User: A loop phenylalanine stands out in this site, beside a largely hydrophobic stretch of helix. The target is carbon monoxide dehydrogenase subunit G from Micrococcaceae, possibly a single domain of it.

Target sequence: MPVVEESVVIPRPPQEVFDLLSNFDNVAVYDSSVTSSEQVGEGPTKVGTRGRGTSKVMGRHFDWTVEVTEFDPPRRMVSRSVEGKLDFTLTFTLEPADGGTRVTQRIDAASGLGGIFGKLADPLVERAQGRTVRANLETLAEWMAEHPQP

Starting minibinder: GEEEREEIKEGAFNFLYIISQVEENGDYELYDKLMSLFEKYIKKGLHSLEDVEEMFKEAEELFDQ

A model of the two together, with the target as the first chain:
């Protein structure tokens, strides 16, 4: 089962970082594959809130929907894919750290690539995807550093 | 047989998926190396499960560079 987990330290308080991450309208700010994203419906984010969007992967656009399954501000949010053939879980965990917040993003896929070569391929997929997740977290950190508090 | 041939095709597909992930993260040097490796094995022909295993082993070495 492929698991990707990466961390970055962002020099902002955990509540500010969590507020940005927990708003599904903001995913395109830091995830370069996401071309659009939004919250489904209205109201504050909570368990059961859905986000939807479109990503571009290998030159093709894919629609996705996720649903929040855990919501513990400002420390943790978990979302799971719904309405599609992909089965994955996304976890943001925030911890106080020197000068800010350590943000960890974890992605769990329910299954790997499959087949008898899956055990050879999955570690390489994880290494490639880990680089992408780290780059996205670094983009988030740069964006927040460049957008001062109100 | 037919089962083995399908497993070889699946292995090739998994390899191309890895290449696509590397391309998406912008590591074009590794991408080029992985594409060259894939082309080498395709020109030889992927005739056995061992050919696919060797291809993945060489790919792992490229990731380690």
């Amino acid at each position: 089962m492929p698991v990707v987990e990466e961390s970055v330290v962002i020099p902002r308080p955990p509540q500010e970082v969590f507020d940005l991450l927990s708003n599904f309208d903001n995913v395109a700010v830091y995830d370069s594959s996401v071309t659009s994203s939004e919250q489904v419906g209205e109201g504050p984010t909570k368990v059961g809130t859905r986000g939807r969007g479109t990503s571009k992967v290998m030159g093709r656009h894919f629609d996705w929907t996720v649903e929040v399954t855990e919501f513990d501000p400002p420390r943790r949010m978990v979302s799971r894919s719904v309405e599609g053939k992909l089965d994955f879980t996304l976890t943001f965990t925030l911890e106080p750290a020197d000068g800010g917040t350590r943000v960890t993003q974890r992605i769990d896929a329910a299954s790997g690539l499959g087949g008898i070569f899956g055990k050879l391929a999955d570690p390489l997929v994880e290494r490639a995807q880990g680089r992408t997740v780290r780059a996205n977290l670094e983009t988030l950190a740069e964006w927040m550093a460049e957008h001062p508090q109100p | 047989g037919e089962e083995e041939r399908e497993e070889i095709k699946e292995g090739a597909f998994n390899f191309l998926y890895i290449i696509s992930q590397v391309e998406e993260n912008g590591d074009y040097e590794l991408y080029d190396k992985l594409m060259s490796l894939f082309e080498k094995y395709i020109k030889k022909g992927l005739h056995s499960l061992e050919d696919v295993e060797e291809m993945f082993k060489e790919a792992e070495e490229l990731f380690d560079q």

How do the two meet?

Advisor: That phenylalanine, target F117, lies against L49, V52 and F56 on the binder's third helix. Farther along, binder F63 meets target L124 and R127, while Y17 and I18 on the binder's first helix cover target V125. All structures and binding effects here are computed predictions, not experimental findings.

User: What does E7Q/F13A/E60A do to the binder?

Advisor: The predicted effect is positive, and this variant becomes the current lead. On helix 1, Q7 keeps the contact with target I116, and position 13 has no steady partner before or after. On helix 3, A60 gives up most of the contact with target L124. Removing two negative charges might suit this acidic target, but no mutation can be credited individually.

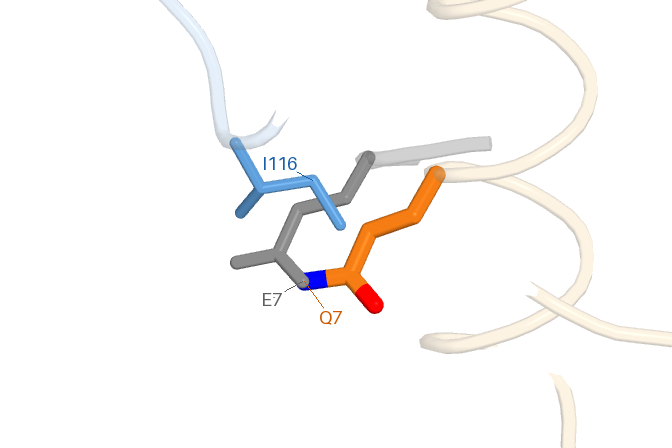
E7Q beside target I116, with the old side chain gray, the new one orange and target residues blue. The close-ups each come from a single predicted structure, whose polar contacts are dashed; only those that persist from model to model count as bonds in the text.

User: What about N14Q/Q21L, both on helix 1?

Advisor: Predicted affinity is about the same, so the current lead stays. Q14 adds a hydrogen bond to the backbone of target G114, while L21 trades a hydrogen bond to target Q129 for nonpolar contact with target V125 and A128. Gains and losses may cancel.

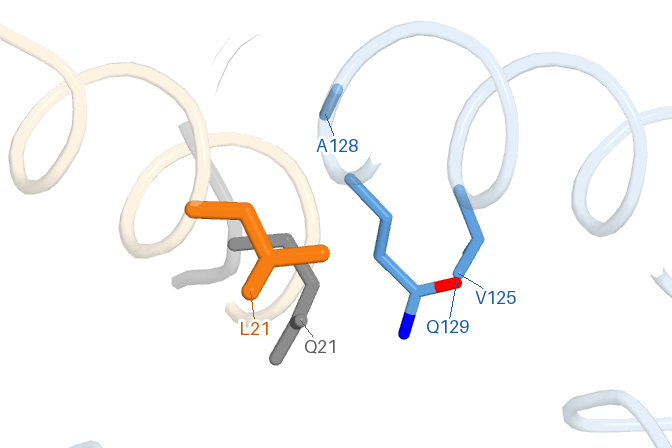
Q21L with target V125, A128 and Q129.

User: And F63W, near the end of helix 3?

Advisor: It is predicted to impair binding and is dropped. Tryptophan still lies against target L124, R127 and A128, but the backbone hydrogen bonds with target R127 and R131 disappear, and binder I18 loses target A121. The larger ring may shift how the helices sit.

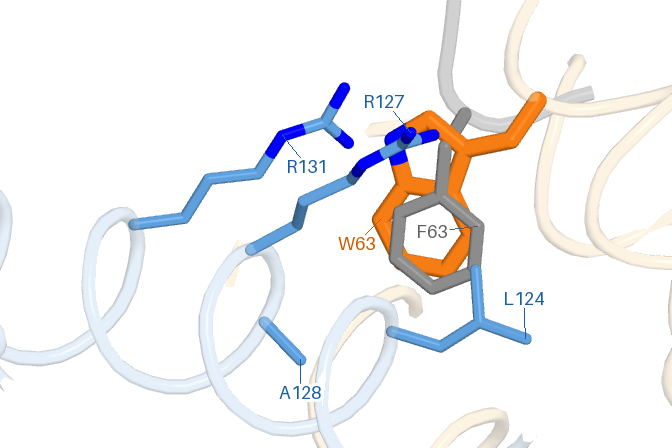
F63W among target L124, R127, A128 and R131.

User: How does Q7Y/E53K/D64E fare?

Advisor: This variant is less likely to bind, by the model, and is set aside. Y7 still touches target I116, K53 reaches target F117 as well as L120, and E64 preserves the salt bridge to target R127. These contacts do not explain the decline.

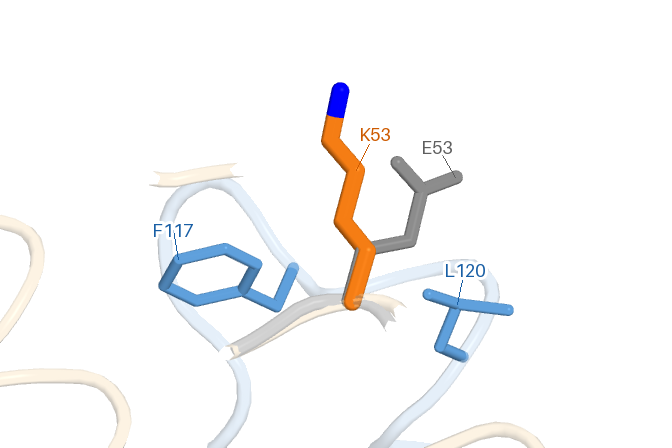
E53K near target F117 and L120, with the old binder overlaid on the new pose.

User: What happens with G11P/I18M?

Advisor: Predicted affinity is far lower, and neither mutation is kept. In the current lead, G11 sits close to target F117, and I18 nestles against target A121, L124 and V125. The variant cannot be placed reliably on the target. Proline may disrupt helix 1, though its effect cannot be separated from methionine's.

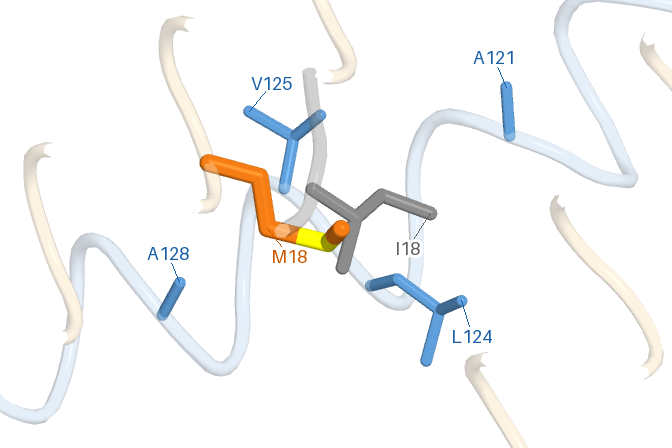
I18M with target A121, L124, V125 and A128.

User: What about S20Y/Q21L?

Advisor: The pair is predicted to improve binding and joins the current lead. Where serine touches only target M58, Y20 lies against target V57 and M58 and hydrogen-bonds to the target backbone at K56 and M58. L21 replaces a polar bond with packing along target V125, A128 and Q129. The tyrosine's longer reach plausibly helps, but it is not tested alone.

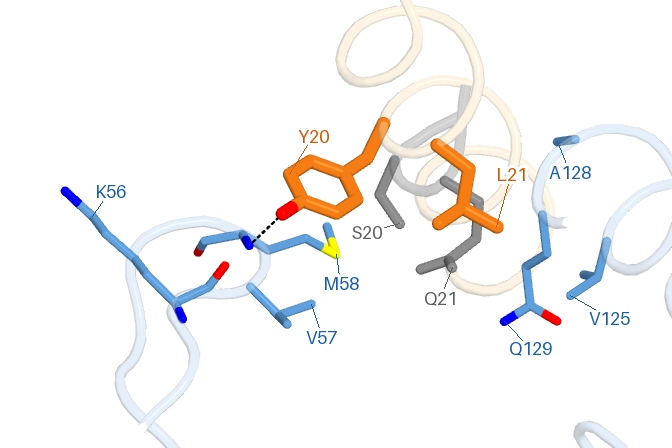
S20Y/Q21L with target K56, V57, M58, V125, A128 and Q129.

User: What does G11L do by itself?

Advisor: The predicted effect is strongly negative, so glycine stays. Leucine only grazes target L120 and A121, while binder Q7 loses target I116, and binder N14 and Y17 both lose target L113. Helix 1 probably needs a tiny residue here to sit close to the target loop.

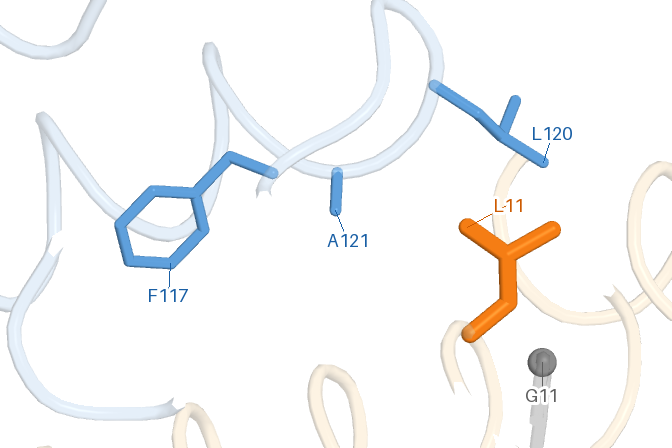
G11L near target F117, L120 and A121.

User: And F63Q?

Advisor: By the model, this variant is much less likely to bind, and it is discarded. Phenylalanine rests on target L124 and R127, whereas glutamine leaves no dependable bound arrangement. A polar amide is probably a poor substitute for a ring against leucine and the hydrocarbon part of arginine.

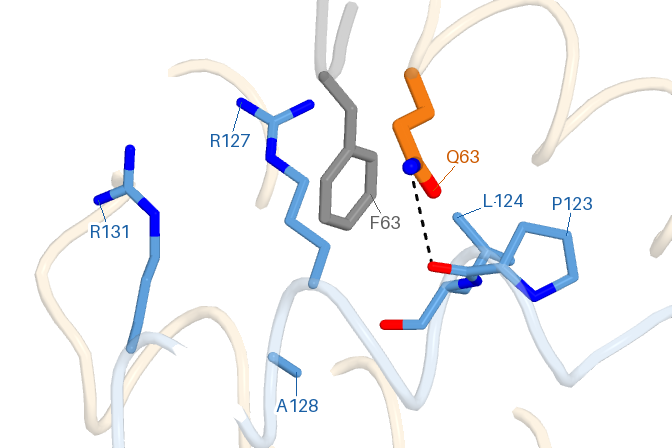
F63Q with target P123, L124, R127, A128 and R131.

User: What comes of N25S, at the end of helix 1?

Advisor: Predicted affinity is much higher, making this the current lead. Asparagine's hydrogen bond to the backbone of target A128 goes, and serine fits against target R131 and T132. Binder L21 leaves target V125 but gains a backbone hydrogen bond with target T132, binder V22 reaches target A128, and binder E24 hydrogen-bonds to target S32. The shorter side chain seems to let its neighbours settle closer.

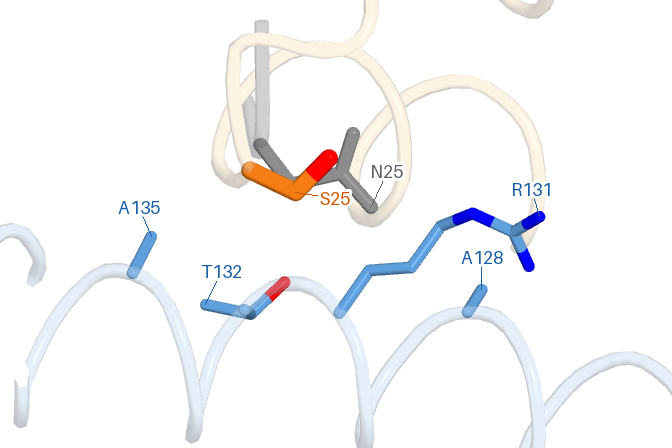
N25S beside target A128, R131, T132 and A135.

User: How does N14Q/E53A compare with that?

Advisor: The predicted effect is neutral, and the pair is not adopted. Q14 keeps the contact with target L113, while A53 largely withdraws from target F117 and L120. This suggests that the glutamate's packing contributes little.

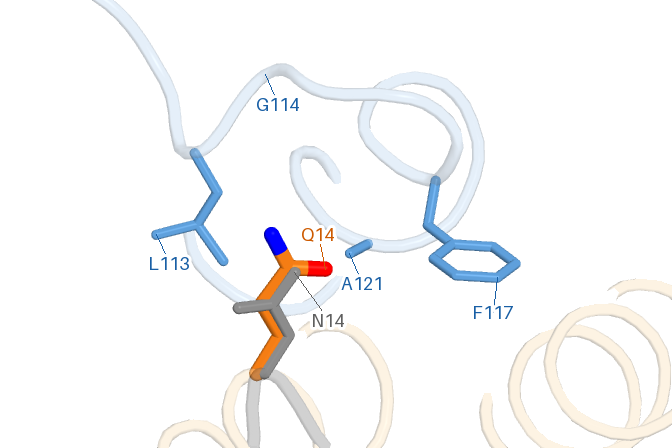
N14Q with target L113, G114, F117 and A121.

User: And N14Q alone?

Advisor: Predicted affinity is essentially unchanged, so N14 remains. Either amide lies against target L113, and the extra methylene finds no new partner. Binder F63 loses contact with target R131 at no evident cost.

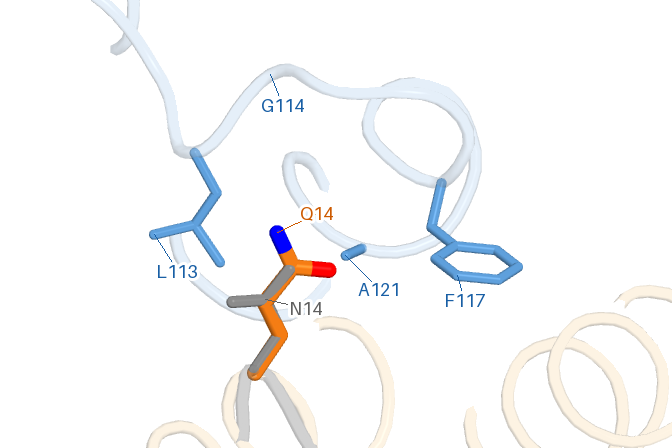
N14Q near target L113, G114, F117 and A121.

User: What does L21Y do?

Advisor: It is predicted to impair binding severely, and leucine is retained. Tyrosine keeps the contacts with target A128 and Q129 and the backbone hydrogen bond with target T132, and adds packing there. Binder F63 loses target R131, but that also happens with N14Q, so the contacts leave this large drop unexplained.

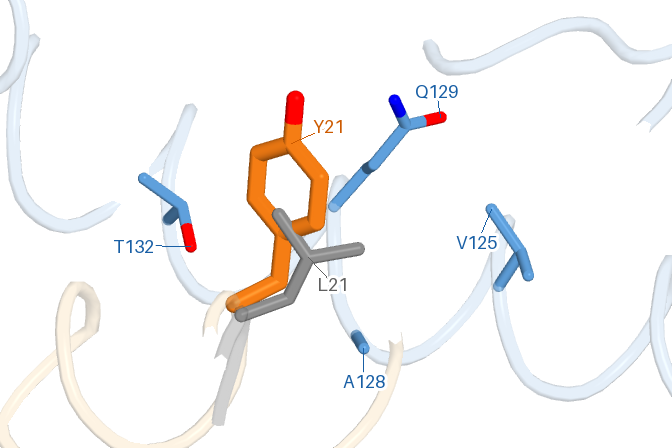
L21Y among target V125, A128, Q129 and T132.

User: What about the two positive charges of N14R/L49K?

Advisor: The model finds binding about equally likely, and the current lead stands. R14 swaps packing against target L113 for hydrogen bonds to the target backbone at L113 and G114, plus a salt bridge to target D122. K49 still touches target I116 and F117. The new polar bonds may only repay the cost of displacing water.

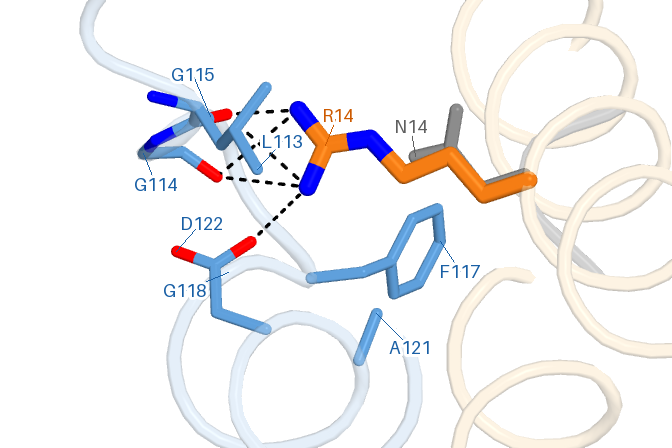
N14R with target residues including L113, G114 and D122.

User: How does Q7N/E53F/A60E turn out?

Advisor: Predicted binding holds level, and nothing is carried forward. N7 and F53 keep their predecessors' partners, and E60 regains target L124. Meanwhile binder L49 loses target F117 and binder K57 loses target L120, so contact seems merely to be redistributed.

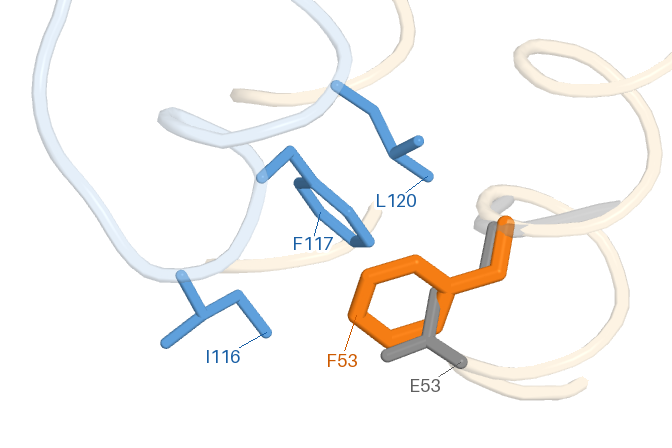
E53F beside target I116, F117 and L120.

User: And L21W?

Advisor: There is no clear change in predicted affinity, so L21 stays. Tryptophan preserves leucine's contacts and adds packing against target V57 and T132, while binder K57 loses target L120. Since this larger ring is tolerated, size alone cannot account for the tyrosine result.

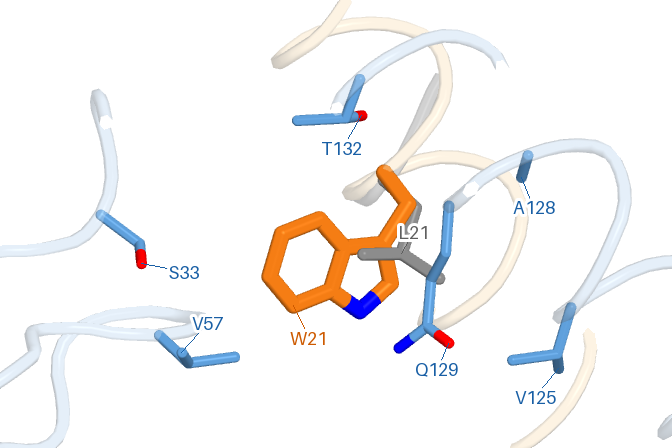
L21W with target S33, V57, V125, A128, Q129 and T132.

User: What is the effect of Y17V/S25Q/K57I?

Advisor: Predicted affinity is much lower, and the variant is rejected. Y17 spans target M58, L113 and V125, whereas valine only brushes the first two. I57 scarcely reaches target L120. Q25 hydrogen-bonds to the backbone of target T132, but binder L21 loses its own bond to that residue and binder V22 leaves target A128. Lost aromatic packing and renewed bulk at position 25 could both contribute.

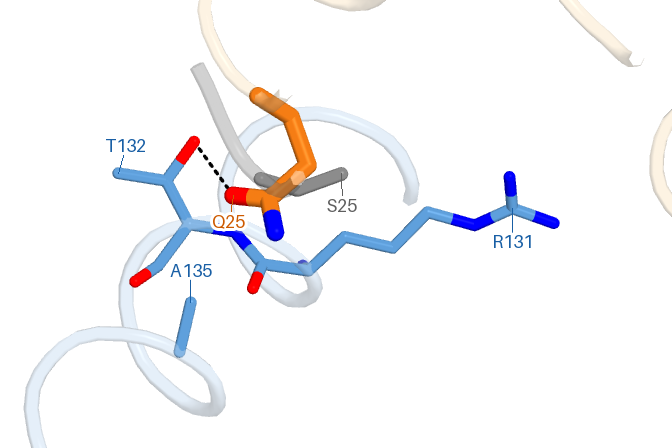
S25Q near target R131, T132 and A135.

User: What about E10D/L30E?

Advisor: The predicted effect is sharply negative, leaving the current lead in place. D10 loses a faint contact with target G115. On helix 2, L30 lies against target R131, but glutamate hardly reaches it despite the complementary charge. Binder V22 and F63 also lose target A128. Leucine may support this end of the interface, although neither mutation is isolated.

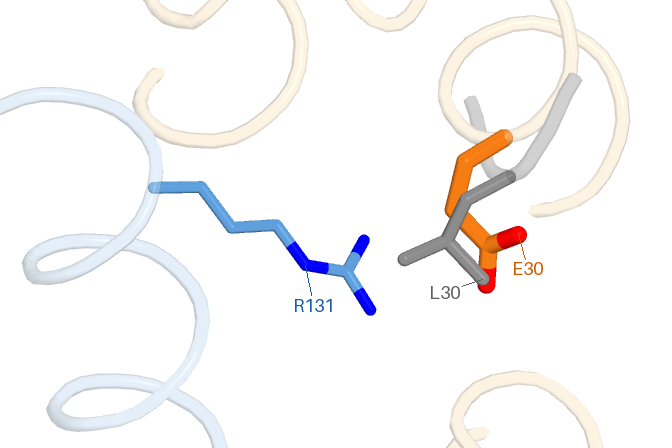
L30E beside target R131.

User: What does L49T change?

Advisor: The variant is about as likely to bind, by the model, and is not taken up. Threonine touches target I116 and F117 as leucine does, suggesting that this early part of helix 3 accepts a smaller, more polar residue.

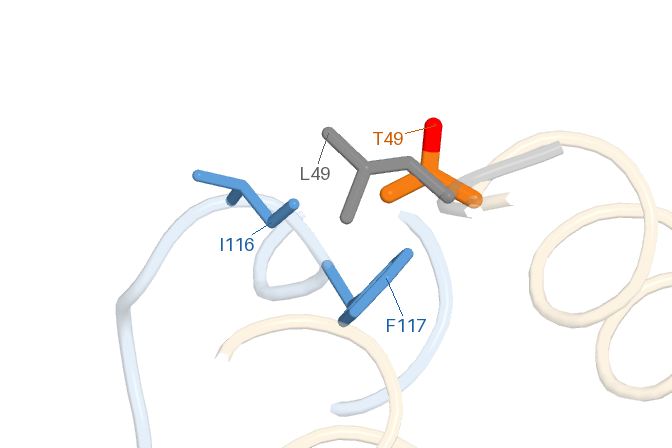
L49T with target I116 and F117.

User: And E53F on its own?

Advisor: It is predicted to leave binding much as it is, so E53 stays. The ring meets the same target residues, F117 and L120, while binder L49 and K57 lose their respective contacts with them. It appears to replace its neighbours' packing without adding to it.

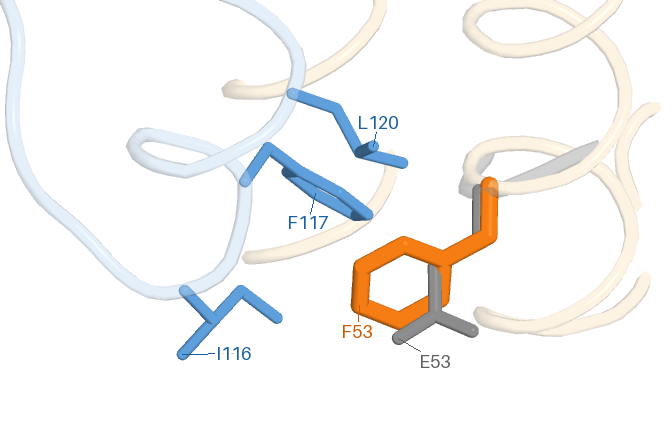
E53F near target I116, F117 and L120.

User: Which design is best overall?

Advisor: It is the current lead, carrying E7Q/F13A/S20Y/Q21L/N25S/E60A. Its predicted affinity is far higher than the starting design's, and its interface is modelled with confidence.

Final sequence: GEEEREQIKEGAANFLYIIYLVEESGDYELYDKLMSLFEKYIKKGLHSLEDVEEMFKEAAELFDQ

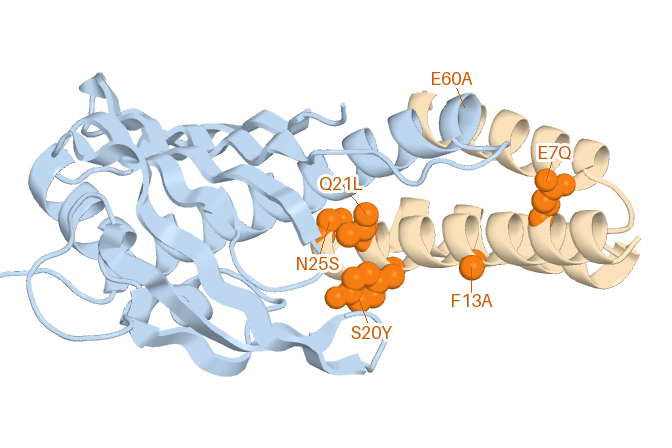
The whole final complex, with the target pale blue, the binder pale orange and side chains that differ from the start as orange spheres.

User: What does this target want from a binder?

Advisor: The predictions favor two helices covering the target's hydrophobic loop and adjoining helix. Binder Y17 and I18 supply aromatic and aliphatic packing around target L113, L124 and V125, while binder V52 and F56, never varied here, cover target F117. At binder position 63, phenylalanine is preferred to tryptophan and especially to glutamine.

Toward the end of helix 1, they favor tyrosine at 20 together with leucine at 21, and a small serine at 25, the clearest single gain. Nearby, binder L30 offers nonpolar contact to target R131, and the binder's acidic D27 and D64 pair with target R131 and R127 respectively. Binder positions 14, 49 and 53 accept several chemistries without predicted benefit, so extra contacts alone are a weak guide.

The predictions argue against replacing binder G11 or putting tyrosine at 21. Less certainly, because those mutations come in groups, they also disfavor shrinking Y17, lengthening S25 or placing a negative charge at 30.